# Substitutions in an antibody Fv against an EVE domain-containing protein

The surface covered by the antibody Fv consisted of a short helix, a long loop and the strand residues flanking that loop, on an EVE domain-containing protein from Candidatus Lokiarchaeota archaeon. All structures were predicted, and every statement about binding was computed from them rather than measured.

Target sequence: MASKDFNYYLFIVQESNWDIVKSGNIIGTDNKDIYDEIKANDKILVYVSGISQIKGLYEVISKYKEDIPIFEGKNRPYRFKLNLIEFFEDRSEFKDLVPKLNFIENKEKWYTHLGGIKGVKALTLRDYTAMIKSLK

Starting Fv: VH: QVQLVQSGAEVKKPGASVKVSCKAFGYVNLEDVLHWVRQAPGQGLEWVGWILPKLGITRYAQKFQGRVTMTRDTSISTAYMELSRLRSDDTAVYYCARYVKDENGRRESYWGQGTMVTVSS VL: DIQMTQSPSSVSASVGDRVTIACQASQSISNKLNWYQQRPGKAPQLLIYKASNLKSGVPSRFSGSGSGTDFTLTINSLQPEDFATYYCQQLSRQPPTFGGGTKLEIK

Here is the predicted structure of the unmutated complex.
């Protein structure tokens, strides 16, 4: 029997940083706890703020630390090398996914669940599956 | 260990363009950014921008947006900075620089020798 | 952009003196600060990274301290080769801005 050996995350990325993630297969966080928690084979969905869409699904290959800033805004020294699974081009806005997502408790002010300091949200399998079904 | 060698001094008229090269000798990690920094005569250091050579992705200081273009040719380990619509206050020494980690994780920096660009009528 | 303010802009000192150079950030940069030495006619060279770590080969008479917004470079017992211009640079946020420099001159 296959067992689940990986977790699912949503990363919130500023639009100005999407080209680094999209072309570079690199994503970062300033949150050490998230860096320590995420491991190889974990799945990452990338939400791009400003356009309010999920733009890609990635698998984590490895992680590394680098203090030299490349991302706009606050530096994200805890970084992950990624393998692209799928780009989601010309898909629904995120607000259309909101009714299907349990982690979005405030459906009217759904955006408050995506802002703030963390920039990363752990997803349950249920919410991950709901997002994937709606994006395909 | 890395050595960065830049192209020679340039004299330009206002309105022209200049393209400065920066060739790397020795091992270069293409995943590390290459910075461009300038220094006007008697003045301090001013960050112009960086390029990520592996991907060609660039970021520029706001004052240079629309006038600077950074490129690279990884096959010859060379990066370029082109500055257009030159003005007399673009007169400066232009440096390329890399900030790397050594085998023990300690920071090192490698700077080119600088390229003097003089803009005069 | 984070503005970096160095003080003083210049200082005159003698061989053997102790000199302190300050660098202030317009907002917190944690410990993400480099110090550089630039001798006349030369490119800058890294002295200190992450506010207090000496680059390999830098003499122990150099030291850096500070966190947040206020940072200090100290040179104990100045040597003739220390007369140069010193710059700080923050690496907390893009763009990685420099301070205005401090020129250390022989008295």
């Amino acid at each position: 029997m296959a067992s689940k050996d990986f977790n699912y995350y949503l990363f919130i990325v500023q639009e100005s940083n999407w080209d680094i993630v999209k072309s570079g297969n690199i994503i970062g966080t300033d949150n050490k706890d998230i860096y320590d928690e995420i491991k190889a084979n974990d799945k990452i969905l990338v939400y791009v703020s400003g356009i309010s869409q999920i733009k890609g699904l990635y698998e984590v290959i490895s992680k590394y630390k680098e203090d030299i800033p490349i991302f706009e805004g606050k530096n994200r020294p805890y970084r992950f090398k990624l393998n692209l699974i799928e780009f989601f081009e010309d898909r629904s806005e995120f607000k259309d996914l909101v009714p299907k997502l349990n982690f979005i408790e405030n459906k009217e002010k759904w955006y408050t669940h995506l802002g703030g300091i963390k920039g990363v949200k752990a997803l349950t399998l249920r919410d991950y599956t709901a997002m994937i079904k709606s994006l395909k | 260990q890395v050595q960065l060698v830049q192209s020679g001094a340039e004299v330009k008229k206002p309105g022209a363009s200049v393209k400065v090269s920066c060739k790397a000798f020795g091992y270069v990690n293409l995943e590390d950014v290459l910075h461009w920094v300038r220094q006007a005569p008697g003045q301090g250091l001013e960050w112009v921008g960086w390029i990520l050579p592996k991907l060609g992705i660039t970021r520029y200081a706001q004052k240079f947006q629309g006038r600077v273009t950074m490129t690279r040719d990884t096959s010859i380990s060379t990066a370029y900075m082109e500055l257009s619509r030159l003005r007399s206050d673009d007169t400066a020494v232009y440096y390329c620089a890399r900030y790397v980690k050594d085998e023990n994780g300690r920071r090192e920096s490698y700077w080119g020798q600088g390229t003097m660009v003089t803009v005069s009528s | 952009d984070i503005q970096m303010t160095q003080s003083p802009s210049s200082v005159s000192a003698s061989v053997g003196d102790r000199v302190t150079i300050a660098c202030q950030a317009s907002q917190s940069i944690s410990n993400k600060l480099n110090w550089y030495q630039q001798r006349p006619g030369k490119a800058p060279q890294l002295l200190i990274y992450k506010a207090s770590n000496l680059k390999s080969g830098v003499p122990s008479r150099f030291s850096g301290s500070g966190s947040g917004t206020d940072f200090t470079l100290t040179i104990n017992s100045l040597q003739p080769e220390d007369f140069a211009t010193y710059y700080c640079q923050q690496l907390s946020r893009q763009p990685p801005t420099f301070g205005g420099g401090t020129k250390l001159e022989i008295k």

On the target, the site ran from Ser16 to Gly24 along the helix and from Glu66 to Pro77 along the loop, and included Lys65 and Lys81. Binder residues are marked HC (heavy chain) or LC (light chain), with sequential numbering along each chain. Each variant was built on, and compared with, the best design so far, termed the incumbent. The starting Fv could not be placed reliably on the target, so its contacts were unknown.

## HC W50V and LC L91V

Valine replaced both HC Trp50 in CDR-H2 and LC Leu91 in CDR-L3. Computed binding went down, and the pair was dropped. The pose remained uncertain. Both substitutions removed hydrophobic bulk, but their effects could not be separated.

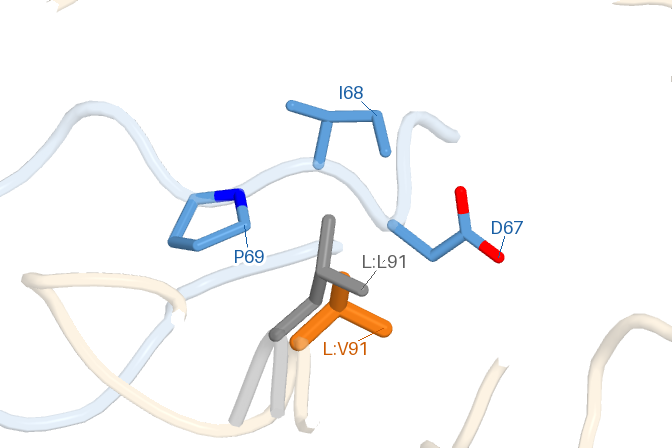
LC L91V near target Asp67, Ile68 and Pro69, with the old side chain gray, the new one orange and target residues blue. Here and below, any dashes link polar atoms that lie close in one sampled model; the text counts only contacts that most of the models share.

## LC L91F

LC Leu91 was exchanged for the larger, aromatic phenylalanine. Computed binding stayed about level, and leucine was retained. Without a dependable pose, this offered only weak evidence that the position tolerated a ring.

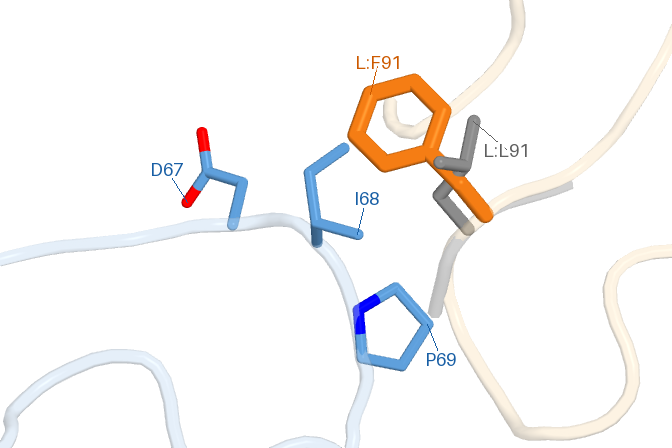
LC L91F with target Asp67, Ile68 and Pro69.

## HC E31Q, R59N and Y99I

This variant neutralized HC Glu31 (CDR-H1) and HC Arg59 (CDR-H2) and removed the ring of HC Tyr99 (CDR-H3). The set was predicted to destabilize the complex and was discarded. No trustworthy contacts showed which change mattered.

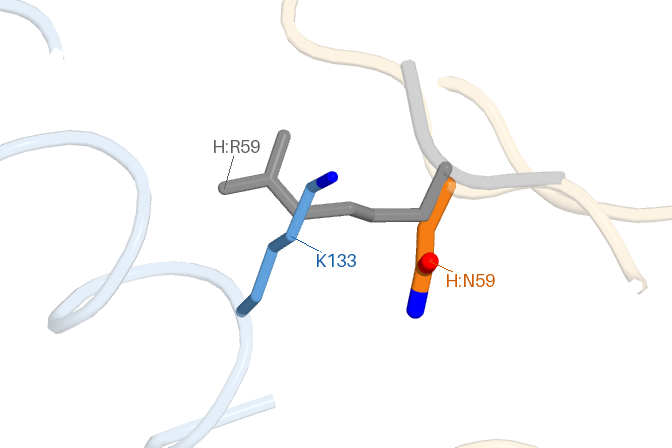
HC R59N with target Lys133, the old binder superimposed on the new pose.

## HC I57Y

In CDR-H2, the branched aliphatic HC Ile57 became tyrosine. Computed binding fell, leaving the incumbent in place. The ring may have been hard to accommodate, although the placement was too uncertain to show this.

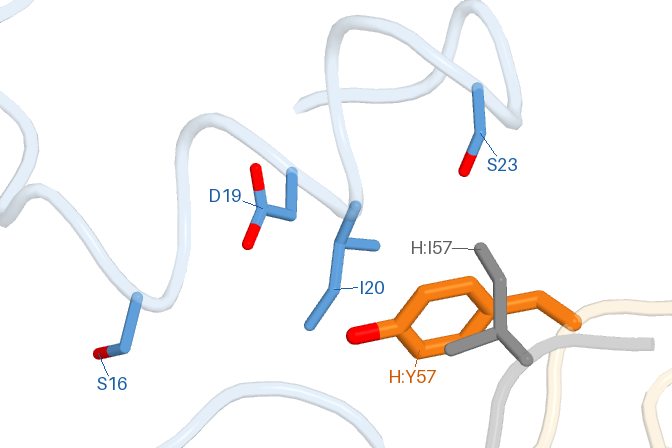
HC I57Y with target Ser16, Asp19, Ile20 and Ser23.

## HC R107K and LC R93Q

HC Arg107 in CDR-H3 became lysine, keeping its charge, while LC Arg93 in CDR-L3 became neutral glutamine. Together they lowered computed binding, and neither was kept. The interface was again undefined and offered no explanation.

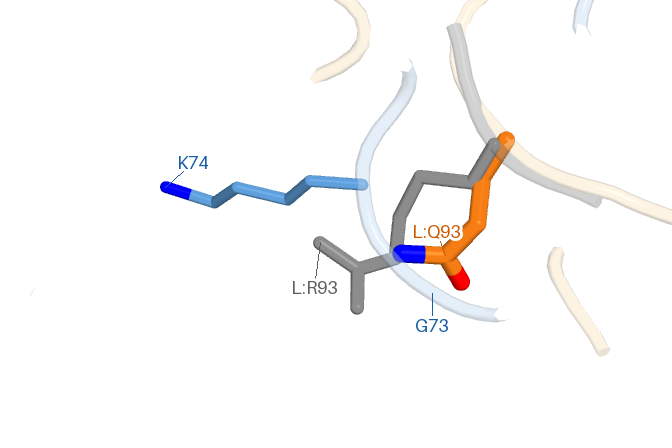
LC R93Q with target Gly73 and Lys74.

## HC R107H

HC Arg107 alone was replaced by the shorter, mostly uncharged histidine. This was predicted to destabilize the complex, so arginine stayed. Its reach or its guanidinium group may have mattered, though no reliable pose supported that inference.

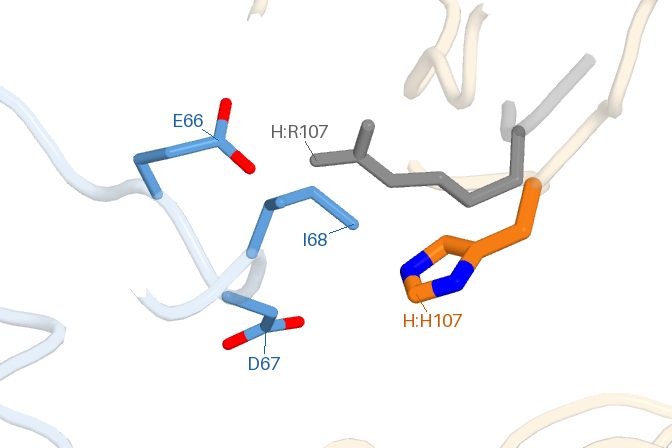
HC R107H with target Glu66, Asp67 and Ile68.

## HC R59T

A small, neutral threonine took the place of HC Arg59. Computed binding declined, and the starting Fv remained the incumbent. Contacts were still unassignable, but losing a long cationic side chain was a plausible cost at a site with several acidic residues.

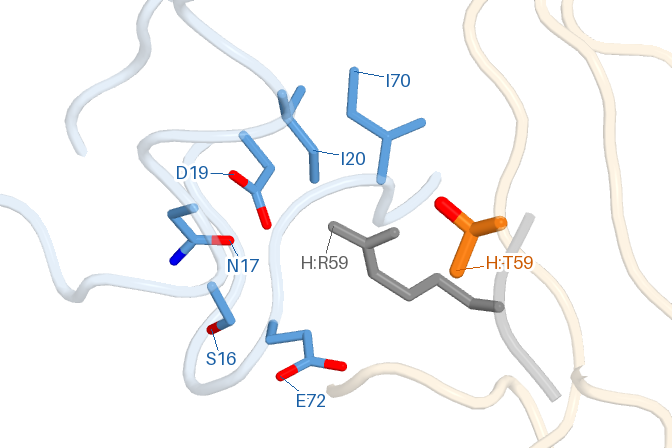
HC R59T with target Ser16, Asp19, Ile20 and Glu72.

## HC V33P

HC Val33 in CDR-H1 was changed to proline. Computed binding went up, and the variant became the incumbent. The Fv now adopted a well-defined pose, with HC Pro33 resting against target Ile68 and Ile70. Proline restricts the backbone and presents a compact nonpolar ring, so it may have shaped CDR-H1 to fit this hydrophobic stretch of the target loop.

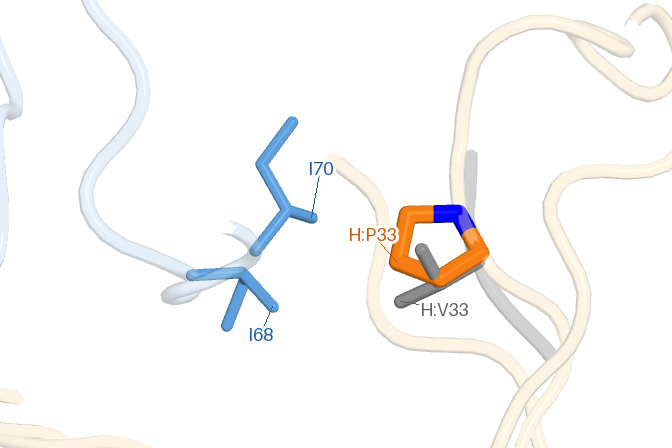
HC V33P with target Ile68 and Ile70.

## LC K32H

LC Lys32 in CDR-L1, which formed a salt bridge with target Asp67, became histidine. Computed binding was essentially unchanged, and lysine was kept. Histidine lay against the same aspartate without the bridge, suggesting that ring contact could roughly compensate for this ion pair.

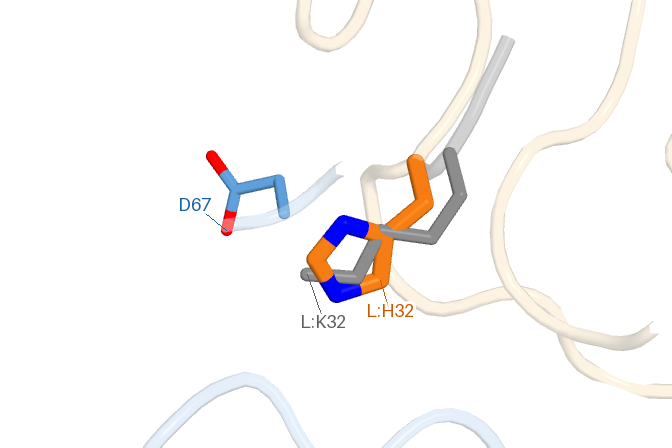
LC K32H with target Asp67.

## HC R59Y and Y99V

Tyrosine replaced HC Arg59, and valine replaced HC Tyr99. On the target, the arginine had formed salt bridges with Asp19 and Glu72, hydrogen-bonded to the Ser16 backbone and touched Ile20, while HC Tyr99 had leaned on target Ile68. Computed binding dropped sharply, and the variant was rejected. It no longer had a dependable pose. Losing the charged link between helix and loop probably contributed, but reduced cover of target Ile68 could also have done so.

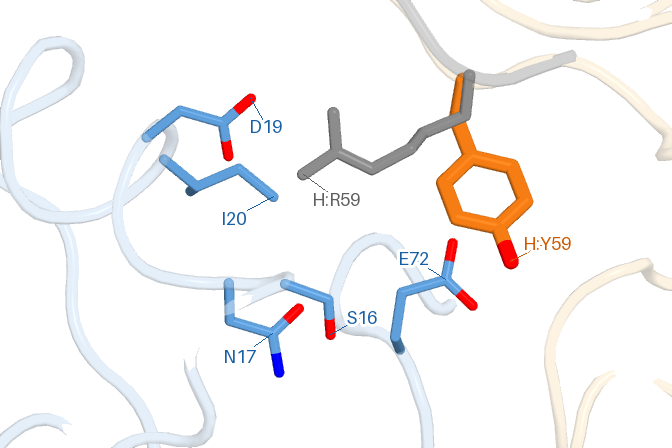
HC R59Y with target Ser16, Asp19, Ile20 and Glu72, the variant superimposed on the earlier design's pose.

## LC K32Y and L91N

LC Lys32, paired with target Asp67, became tyrosine, and LC Leu91, in contact with target Pro69, became asparagine. The combination was predicted to stabilize the complex and was carried forward. Each new side chain touched the same partner as its predecessor. Target Asp67 gained a salt bridge with HC Arg107 and lost its contact with LC Lys50. The aspartate may have benefited from having both an aromatic neighbor and a new countercharge, but neither substitution could be credited alone.

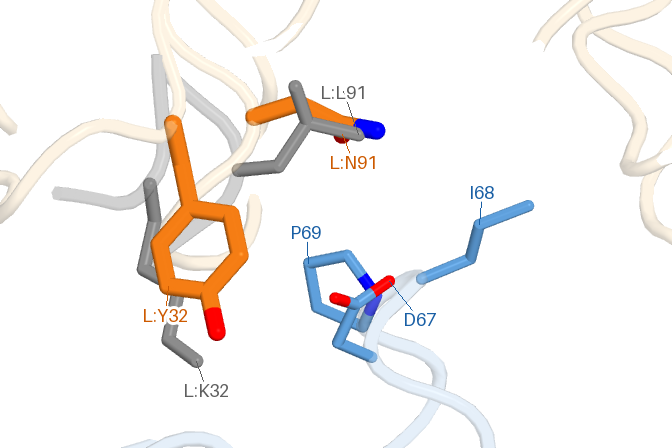
LC L91N and K32Y with target Asp67, Ile68 and Pro69.

## LC Q94L

Leucine was substituted for LC Gln94 in CDR-L3, which had touched target Pro69 and hydrogen-bonded to its backbone. Computed binding rose, giving a new incumbent. LC Leu94 packed against target Pro69 and Ile70, and HC Leu52 came into contact with target Ile20. On this nonpolar patch, added hydrophobic burial apparently outweighed the lost hydrogen bond.

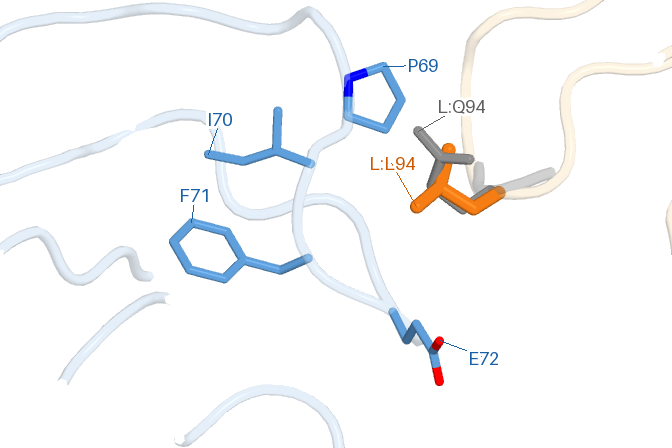
LC Q94L with target Pro69, Ile70, Phe71 and Glu72.

## HC I57H

HC Ile57, which sat against Asp19 and Ile20 of the target helix, became histidine. The change was predicted to destabilize the complex strongly and was not adopted. Histidine kept both contacts and added hydrogen bonds to target Ser23 and the target Asp19 backbone. However, HC Leu52 lost touch with target Ile20, and HC Leu55 with target Gly24. Taken with the tyrosine variant, this suggested that a ring fitted less well than an aliphatic side chain, and that the new hydrogen bonds did not repay the disturbed packing.

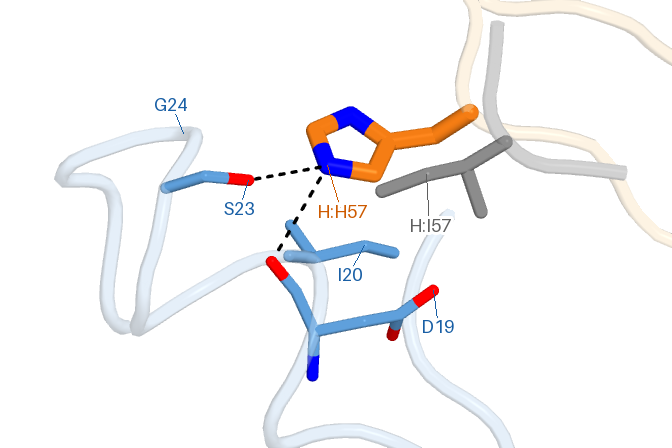
HC I57H with target Asp19, Ile20, Ser23 and Gly24.

## HC L52I with LC N91L and S92N

HC Leu52 in CDR-H2, touching target Ile20, became isoleucine. In CDR-L3, LC Asn91, against target Pro69, reverted to leucine, and LC Ser92, which only grazed target Pro69 and Asn75, became asparagine. Computed binding went up, and all three were retained.

HC Ile52 made no persistent target contact. LC Leu91 still lay on target Pro69, and the backbones of LC Leu91 and LC Asn92 hydrogen-bonded to target Asn75. HC Glu31 gained a salt bridge with target Lys81, and LC Lys50 regained contact with target Asp67, although HC Asp32 approached the like-charged target Glu66. A better-seated CDR-L3 may have helped, but the individual contributions were unresolved.

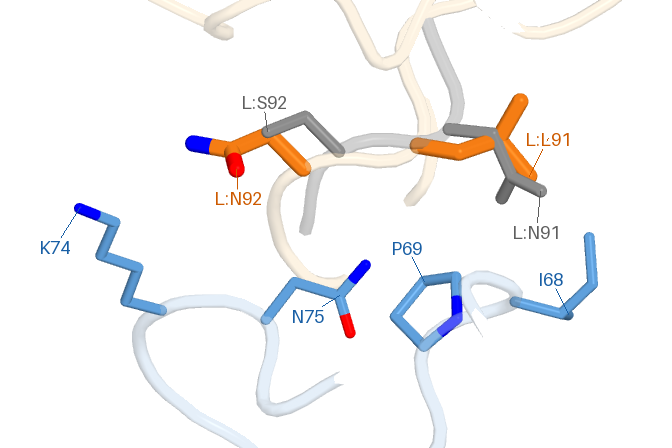
LC N91L and S92N with target Ile68, Pro69, Lys74 and Asn75.

## The resulting Fv

The best design overall carried HC V33P and L52I with LC K32Y, S92N and Q94L. Its interface was confidently modelled, and its computed binding was far above that of the start.

Final Fv: VH: QVQLVQSGAEVKKPGASVKVSCKAFGYVNLEDPLHWVRQAPGQGLEWVGWIIPKLGITRYAQKFQGRVTMTRDTSISTAYMELSRLRSDDTAVYYCARYVKDENGRRESYWGQGTMVTVSS VL: DIQMTQSPSSVSASVGDRVTIACQASQSISNYLNWYQQRPGKAPQLLIYKASNLKSGVPSRFSGSGSGTDFTLTINSLQPEDFATYYCQQLNRLPPTFGGGTKLEIK

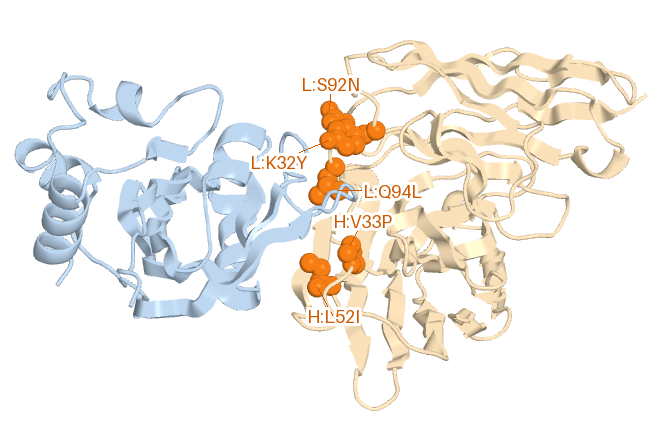
The whole final complex, with the target pale blue, the binder pale orange and side chains that differ from the start as orange spheres.

## What the predictions favored

The predictions favored nonpolar cover of target Ile68, Pro69 and Ile70. HC Pro33 and LC Leu94 were each supported by a single substitution, and HC Trp50, HC Tyr99 and LC Leu91 completed the patch. Around it, basic side chains met acidic ones: HC Arg59 paired with target Asp19 and Glu72, HC Arg107 with target Glu66 and Asp67, and LC Lys50 with target Asp67. LC Tyr32 and the CDR-L3 backbone bonds to target Asn75 were supported only by combined substitutions.

Against the target helix, the models preferred aliphatic isoleucine at HC position 57. The changes to avoid were tyrosine or histidine there, even when hydrogen bonds were gained, and shorter, neutral replacements for HC Arg59 or HC Arg107.